# Designing a Minibinder for an XRE Family Transcriptional Regulator

The target is an XRE family transcriptional regulator.

Target sequence: MTNGERDQPHERDDSNVADYKAILRQVLDNRPSGTRLKLAAALGKNRSFVSQITNPAYLVPIPAKHVAIIFEVCHLSGPERTAFLEAYARAHPGRLRAPHRETRTRSITVTVPDLGDDKKNRSLEQLVIDFAARLARYAESVG

Starting binder: DTLSSPDYYLSFRYELLPDSLIFKGYLEHKGKAVEIEMRFDGMDGYSDEAIDALIEKAREEMIELAPQIIELINSN

A model of the two together, with the target as the first chain:
């Protein structure tokens, strides 16, 4: 279920995402034909997901947690890993921090309209804040 | 996707950024429109399965929230 709309003018970020996906595509093109299926299974995804992460025109980032699995399953060499990680770091500065470092704080920003009444505004704010809190707790449970 | 009843119209959208996930809910009732936006940072470490689950949960919660917002905008 991917009902997302994107209209972002971030050329440099898009180019860097395309770069690391192109590296992954090249790697997989030099692997046995079953490697993509094996990767999908290891990630708990289908073949369409693997096609998307190797498509430089599809600019959805690869989550950092998948990188180690990709390296293992696709048997990336040292130089291949380095090239991928350099492009990945350019696309996502700071994302490659070691997972063993625990950073548990996150920011949640809510934007609500002004309803023209202070009492209604406070009520709406509370509803949305409670909604955001429930989602934040849910995100922790599935993350 | 748009989810509506005879009394209101609700549209739910999302945008996935490198480290963030943005949800937008647009609600229209009796000529009044309310848009709510929520941005969650720190999402770069989540699997696509977890992201998809969060999106679906957000959609479900937005649907439940809509009648409460309608009550607010209709109250005097």
């Amino acid at each position: 279920m991917t009902n997302g709309e994107r209209d972002q003018p971030h050329e440099r970020d898009d180019s860097n995402v395309a770069d690391y996906k192109a590296i992954l595509r090249q790697v997989l093109d030099n692997r046995p034909s079953g490697t993509r299926l094996k990767l999908a299974a290891a990630l708990g995804k289908n073949r369409s997901f693997v096609s998307q992460i190797t498509n430089p025109a599809y600019l959805v980032p690869i989550p950092a947690k998948h990188v180690a699995i990709i390296f293992e399953v696709c048997h990336l060499s040292g130089p291949e890993r380095t090239a991928f990680l350099e492009a990945y770091a350019r696309a996502h500065p700071g994302r490659l921090r070691a997972p063993h470092r625990e950073t548990r704080t996150r920011s949640i920003t809510v934007t609500v309209p002004d309803l023209g009444d202070d009492k209604k505004n406070r009520s709406l704010e509370q509803l949305v804040i409670d909604f955001a809190a429930r989602l934040a707790r849910y995100a922790e449970s599935v993350g | 996707d748009t989810l509506s009843s005879p009394d209101y119209y609700l549209s739910f959208r999302y945008e996935l950024l490198p480290d963030s996930l943005i949800f937008k809910g647009y609600l229209e009732h009796k000529g009044k429109a309310v848009e709510i936006e929520m941005r969650f940072d720190g999402m770069d470490g989540y699997s696509d399965e977890a992201i998809d689950a969060l999106i679906e949960k957000a959609r479900e919660e937005m649907i439940e929230l809509a009648p409460q917002i309608i009550e607010l905008i209709n109250s005097n």

All structures and binding effects described here are computed predictions, not experimental measurements.

## The pairing strand and the helix beside it

Trial 1 makes the binder mutation E35Q, which leaves predicted binding about the same. On the binder's third strand, glutamate and glutamine alike only graze target Thr111, Val112 and Pro113, so the charge seems to matter little. The starting design remains the template, the best design so far, on which each trial is built.

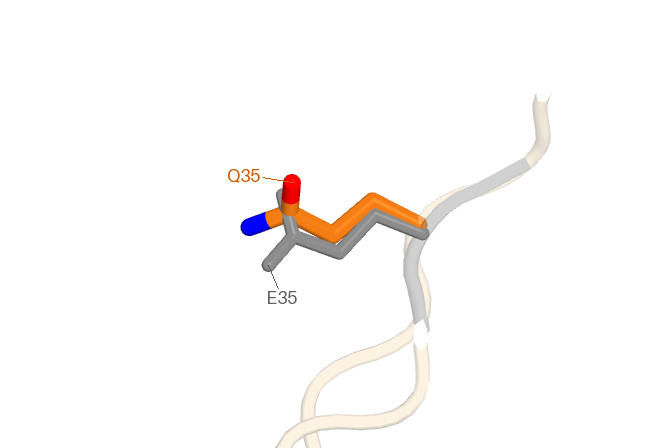
E35Q, with the old side chain in gray and the new in orange; target residues, blue in other close-ups, are too distant to be drawn. Only one of the repeated predictions is pictured each time, with dashes for its possible hydrogen bonds; the text goes by what most predictions agree on, which may be fewer bonds.

Trial 2 combines L16E with E37P and is predicted to weaken binding. Position 16, on the first strand, has no lasting target contact in either form. Binder Glu37 makes a backbone hydrogen bond with target Thr111, whereas proline merely rests against that residue. Proline lacks the amide hydrogen used in strand pairing, a plausible cause of the setback. The binder also shifts, drawing its Phe23, Met38 and Leu54 off target Leu135.

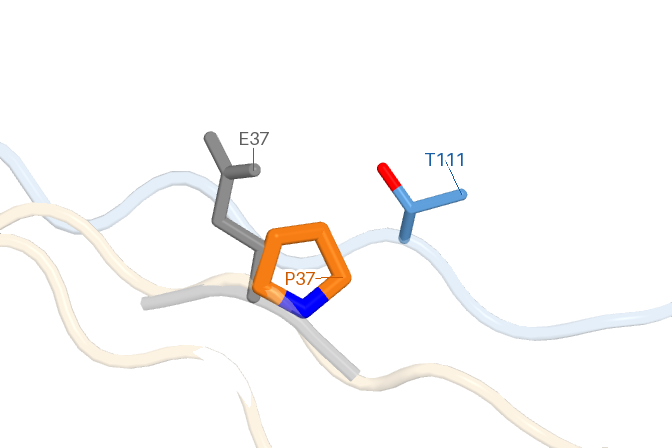
E37P beside target Thr111.

In trial 3, A53I and E61N together come out behind in the prediction. In the template's helix, Ala53 hardly reaches target Tyr138, while Glu61 lies against target Phe131 and forms a salt bridge with target Arg134. Neutral asparagine cannot make that bridge, but the mutant cannot be placed reliably on the target, so this explanation is tentative.

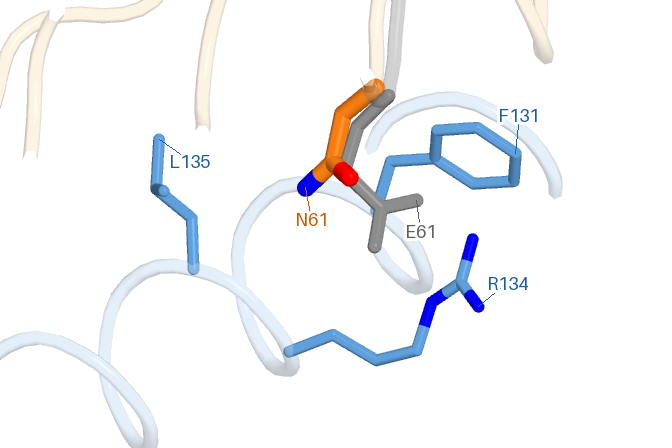
E61N with target Phe131, Arg134 and Leu135.

Trial 4 pairs K57V with A58M, and predicted binding weakens. Binder Lys57 spans target Leu135 and Tyr138, but the shorter valine reaches only Tyr138. Methionine keeps alanine's contact with Leu135, yet the binder moves and its Phe23 and Met38 lose that leucine. Crowding by methionine is possible, although the two mutations are not separated.

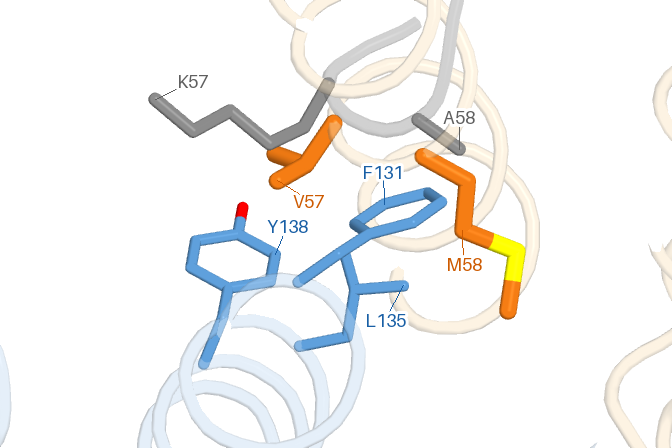
K57V and A58M with target Phe131, Leu135 and Tyr138.

Trial 5 tests E37D alone, which is predicted to weaken binding. The backbone hydrogen bond to target Thr111 survives, but the pose changes, and target Leu135 trades its contact with binder Met38 for one with binder Glu61. Aspartate generally suits strands less well than glutamate, though the contacts offer no clear cause.

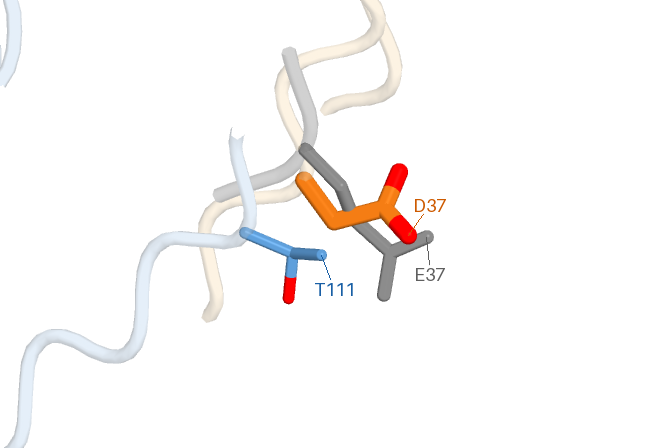
E37D beside target Thr111.

## The hydrophobic face of the target helix

Trial 6, F23P with E56Y, falls behind the template in the prediction. Binder Phe23 reaches from the second strand to target Leu135, and proline gives up that contact; binder Leu54 also leaves the leucine. Helix position 56 has no steady partner before or after. Proline probably both removes hydrophobic surface and distorts the sheet, but it is not tested alone.

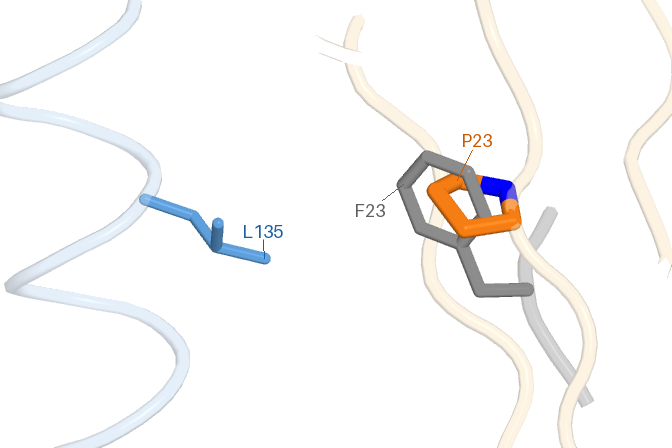
F23P with target Leu135.

Trial 7 introduces L16R and A58I, with little effect on predicted binding. Binder position 16 stays out of the interface, and Ile58 meets target Leu135 as alanine did. As the binder resettles, its Tyr46 gains hydrogen bonds to target Arg106 and Ala139, while its Phe23, Ile36 and Phe40 lose packing. These changes may offset one another.

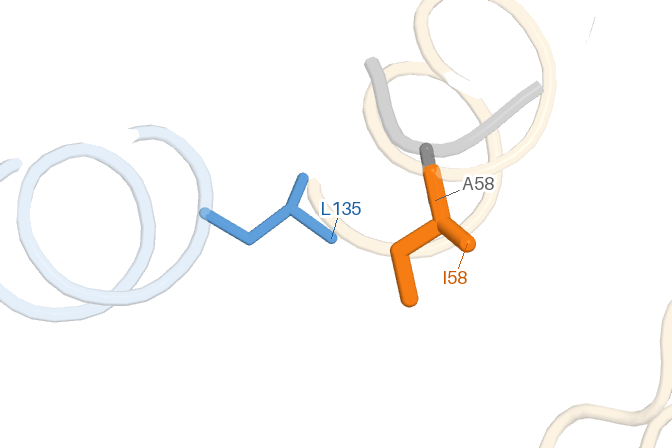
A58I with target Leu135.

In trial 8, L16A with I36L comes out level in the prediction. Binder Ala16 has no steady target contact. Leucine at strand position 36 keeps isoleucine's contact with target Val128 and adds target Val112, while binder Met38 slips off target Leu135. Either aliphatic side chain appears to suit this nonpolar patch.

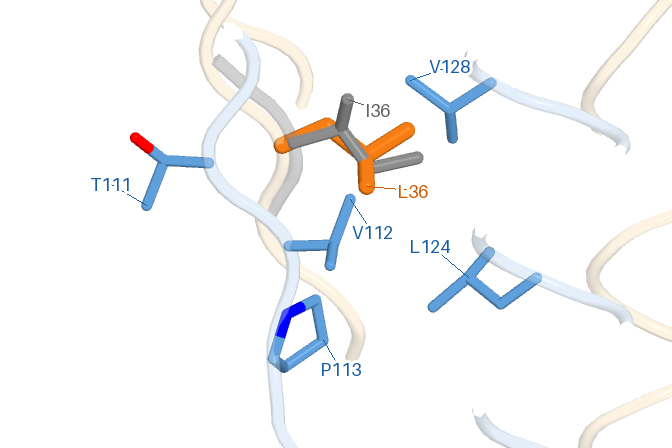
I36L among target Val112, Pro113, Leu124 and Val128.

Trial 9 makes F40L and Q68R, and predicted binding is essentially unchanged. Binder Phe40 touches target Ile108, Ala132, Leu135 and Ala136, of which the smaller leucine retains only Ile108. On the binder's helix, Arg68 lies against target Leu127 as glutamine did. A new hydrogen bond from binder Tyr46 to the backbone of target Ala139 may compensate for the lost packing. The template is still the starting design.

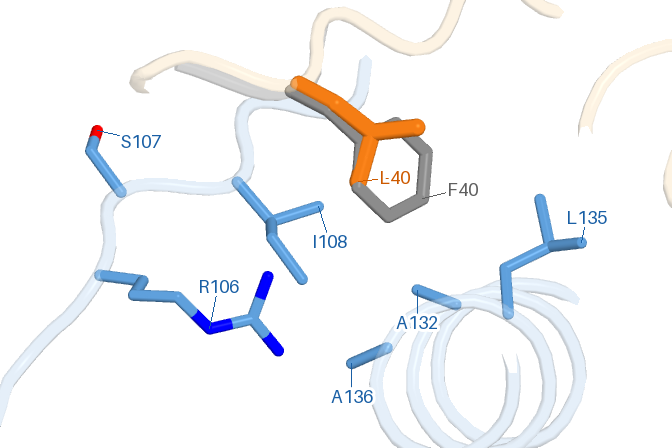
F40L with target Ile108, Ala132, Leu135 and Ala136.

## Where the target's strand and helix meet

Trial 10 makes the single mutation K57E, which is predicted to strengthen binding. Glutamate touches the same target residues as lysine, Leu135 and Tyr138, but the binder's third strand slides along its partner. Binder Glu35 replaces Glu37 in pairing with target Thr111, binder Lys32 gains target Pro113, and binder Ile36 gains target Ile108. Meanwhile, binder Met38 leaves target Val110 and Phe131. The benefit may lie in this new register, though the local contacts do not explain why it arises. K57E is carried forward.

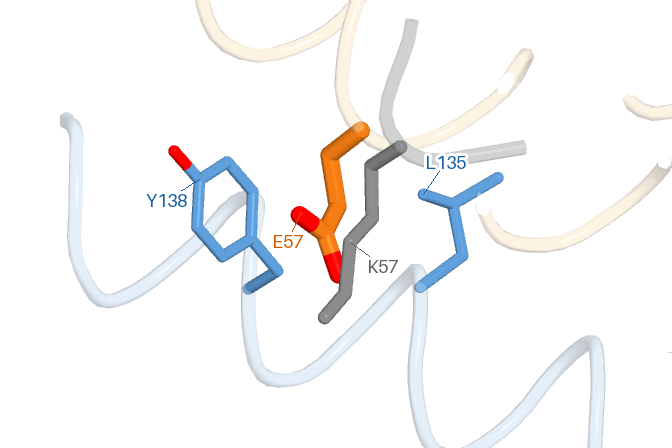
K57E with target Leu135 and Tyr138.

Trial 11 adds K32Y and M38Y and comes out ahead in the prediction. Binder Tyr32 covers target Pro113 and Leu115, as lysine did. Binder Tyr38 keeps methionine's contacts with target Ala132 and Leu135, adds target Ser107 and Ile108, and hydrogen-bonds to the Ala132 backbone. A ring with a polar tip seems well suited to bridging the target's strand and helix. Binder Pro18 also meets target His92 and Arg95 as the pose adjusts. Neither mutation can be credited alone, and both join the template.

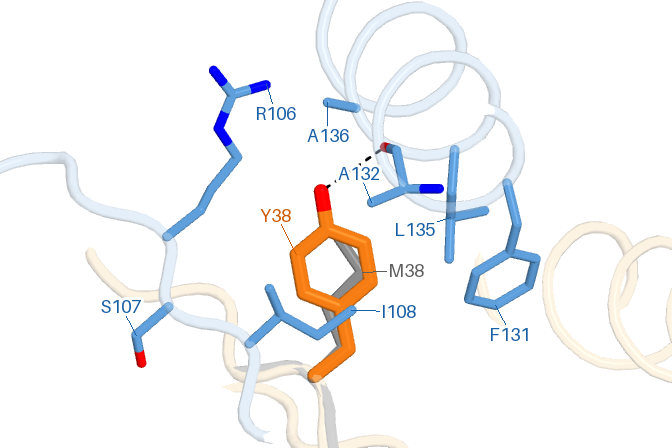
M38Y among target Ser107, Ile108, Ala132 and Leu135.

In trial 12, D41N and M62F together strengthen predicted binding. Binder Asn41 keeps aspartate's hydrogen bonding with target Thr105, including the backbone pairing. On the binder's helix, Phe62 only brushes target Phe131, which methionine touched more fully. In the shifted pose, binder Ile36 gains target Val128 and binder Pro18 loses its recent contacts. These changes do not readily explain the gain. Both mutations are kept.

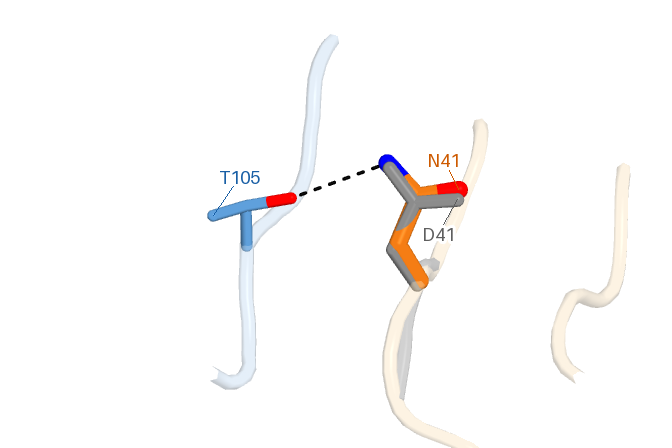
D41N beside target Thr105.

## The helix contacts around target Leu135 and Tyr138

Trial 13 combines F23L and E57G and is predicted to weaken binding sharply. Binder Leu23 scarcely reaches target Leu135, which phenylalanine covered, and Gly57 loses that leucine and most of its contact with target Tyr138. Binder Phe40 also comes away from target Leu135 and Ala136. Trimming both side chains probably leaves the hydrophobic center underfilled, and glycine may destabilize the binder's helix as well.

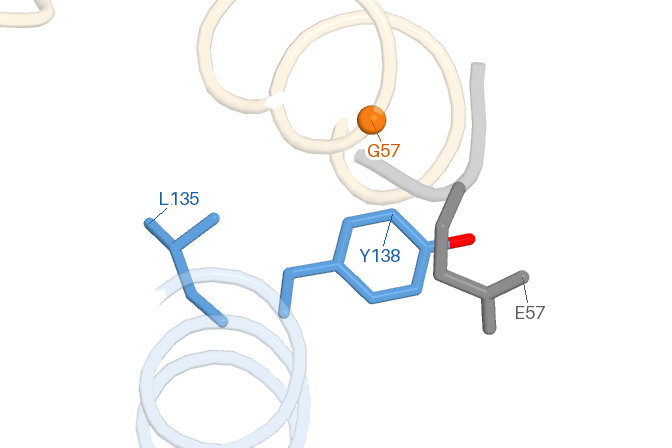
E57G with target Leu135 and Tyr138.

Trial 14, E57T with E61D, roughly ties with the template in the prediction and is not kept. Binder Thr57 holds target Tyr138 but lets go of Leu135. Binder Asp61, though shorter than glutamate, retains the contact with target Phe131 and the salt bridge to target Arg134. Alongside trial 3, this suggests that charge matters more than length at position 61.

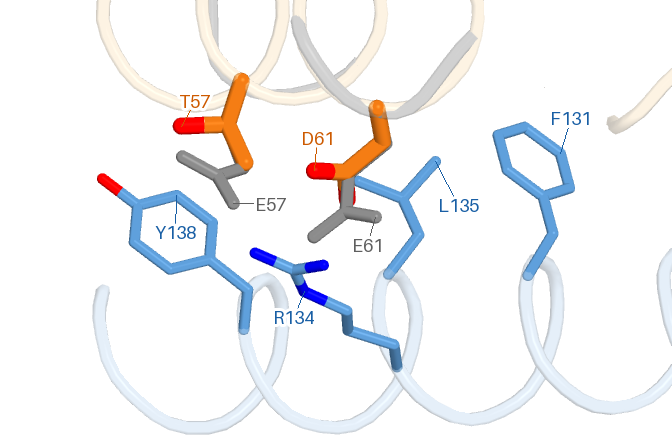
E57T and E61D with target Phe131, Arg134, Leu135 and Tyr138.

## The sheet and its adjoining loop

Trial 15 makes E15Q and D19S, and predicted binding hardly changes. Position 15, on the binder's first strand, has no steady partner either way. In the following loop, Ser19 gains a hydrogen bond to target Glu102 that aspartate lacked. Such peripheral bonds compete with water, which may be why it adds little. The template stands.

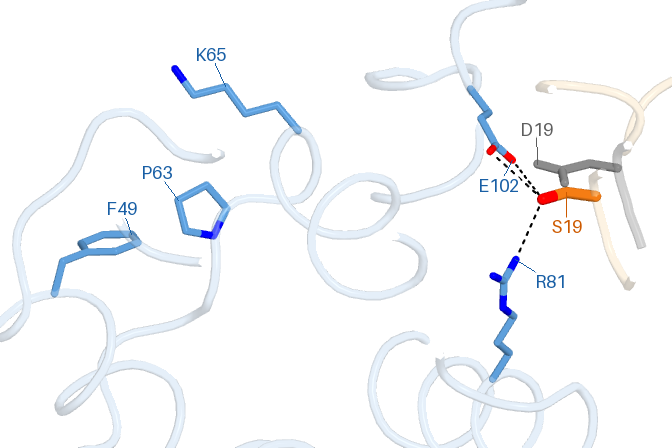
D19S with target Phe49, Pro63, Lys65, Arg81 and Glu102.

In trial 16, L17F and E35K prove neutral in the prediction, and neither is adopted. Binder position 17 remains without a lasting contact. Binder Lys35 pairs with target Thr111 through its backbone just as glutamate did, which probably explains why this position tolerates a charge reversal.

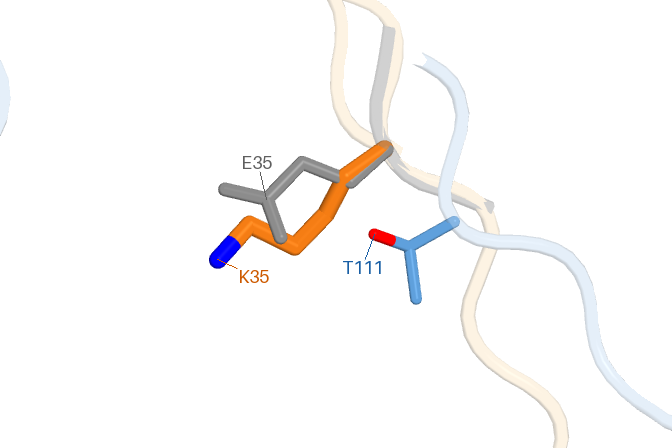
E35K beside target Thr111.

Trial 17 joins Y38F to A53R and comes out behind in the prediction. Binder Phe38 keeps the tyrosine ring's packing but, lacking the hydroxyl, loses the hydrogen bond to target Ala132. Binder Arg53, like alanine, only skims target Tyr138. Other contacts rearrange, with binder Ile36 leaving target Val128 and binder Asn76 losing its hydrogen bond to target Leu115. The missing hydroxyl is a likely cause, though an effect of arginine cannot be excluded.

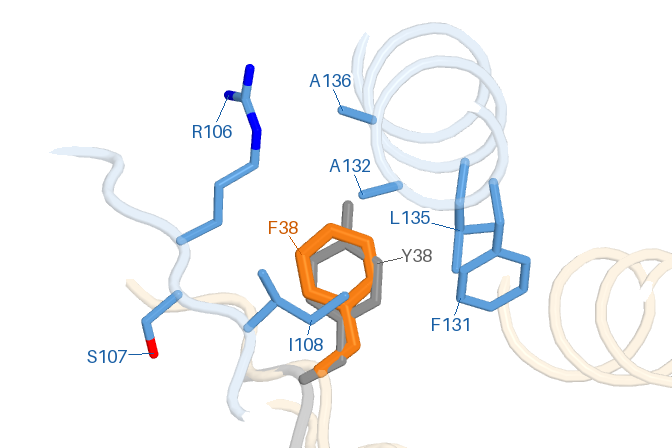
Y38F among target Arg106, Ser107, Ile108, Ala132 and Leu135.

Trial 18 combines E37D and E57V, leaving predicted binding about the same and the template unchanged. Binder Asp37 preserves the backbone pairing, now with target Thr109, while binder Val57 keeps target Tyr138 and loses Leu135. Both residues appeared in unfavorable variants in trials 4 and 5, so their effects seem to depend on the pose and the accompanying mutations.

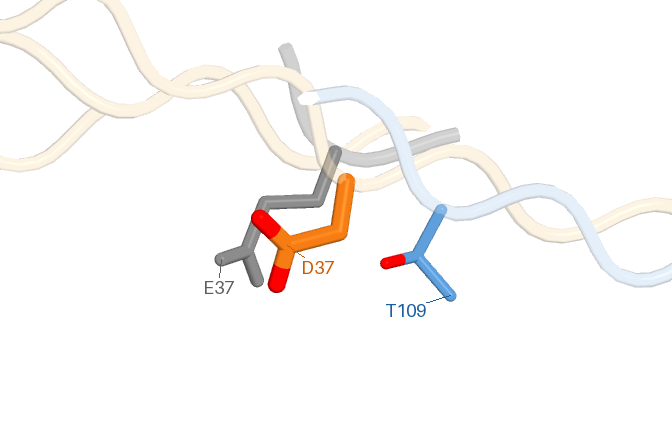
E37D beside target Thr109.

## The interface as a whole

The best design is the template from trial 12, carrying K32Y, M38Y, D41N, K57E and M62F. It comes out far ahead of the starting design in the prediction, and its interface is modelled with confidence.

Final binder: DTLSSPDYYLSFRYELLPDSLIFKGYLEHKGYAVEIEYRFNGMDGYSDEAIDALIEEAREEFIELAPQIIELINSN

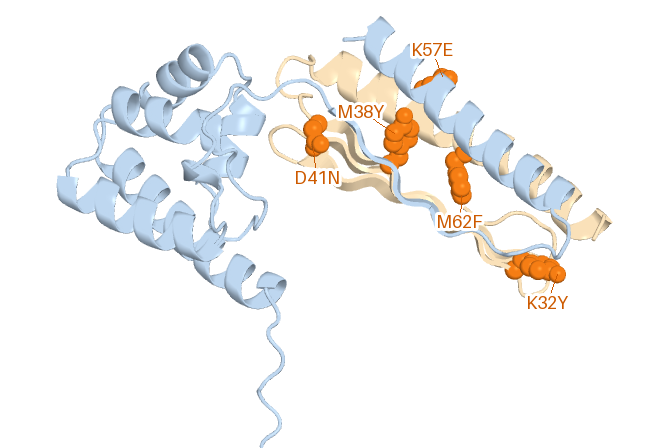
The final complex, with the target in pale blue, the binder in pale orange and side chains that differ from the start as orange spheres.

The predictions favor a binder strand that pairs with the target's, joining binder positions 35, 37, 39 and 41 to target Thr111, Thr109, Ser107 and Thr105, respectively. These backbone bonds allow some freedom of side chain. Between them, the models favor an aliphatic residue at 36, tyrosine at 38 to pack and hydrogen-bond at once, and phenylalanine or leucine at 40. At the flanks, binder Tyr32 covers target Pro113 and Leu115, and binder Tyr46 meets the end of the target helix.

Along that helix, the favored design surrounds target Leu135 with nonpolar surface from binder Phe23, Tyr38, Phe40, Leu54 and Ala58, while binder Leu65, Ile69 and Leu72 cover target Leu124 and Leu127. An acidic residue at binder position 61 complements target Arg134. Glutamate is preferred to lysine at 57, although threonine and valine appear tolerated in the later pose.

The predictions argue against proline in the binder's strands, shrinking positions 23 and 57 together, and removing the charge at 61 or the hydroxyl at 38. Each of these cautions is inferred from a trial with paired mutations.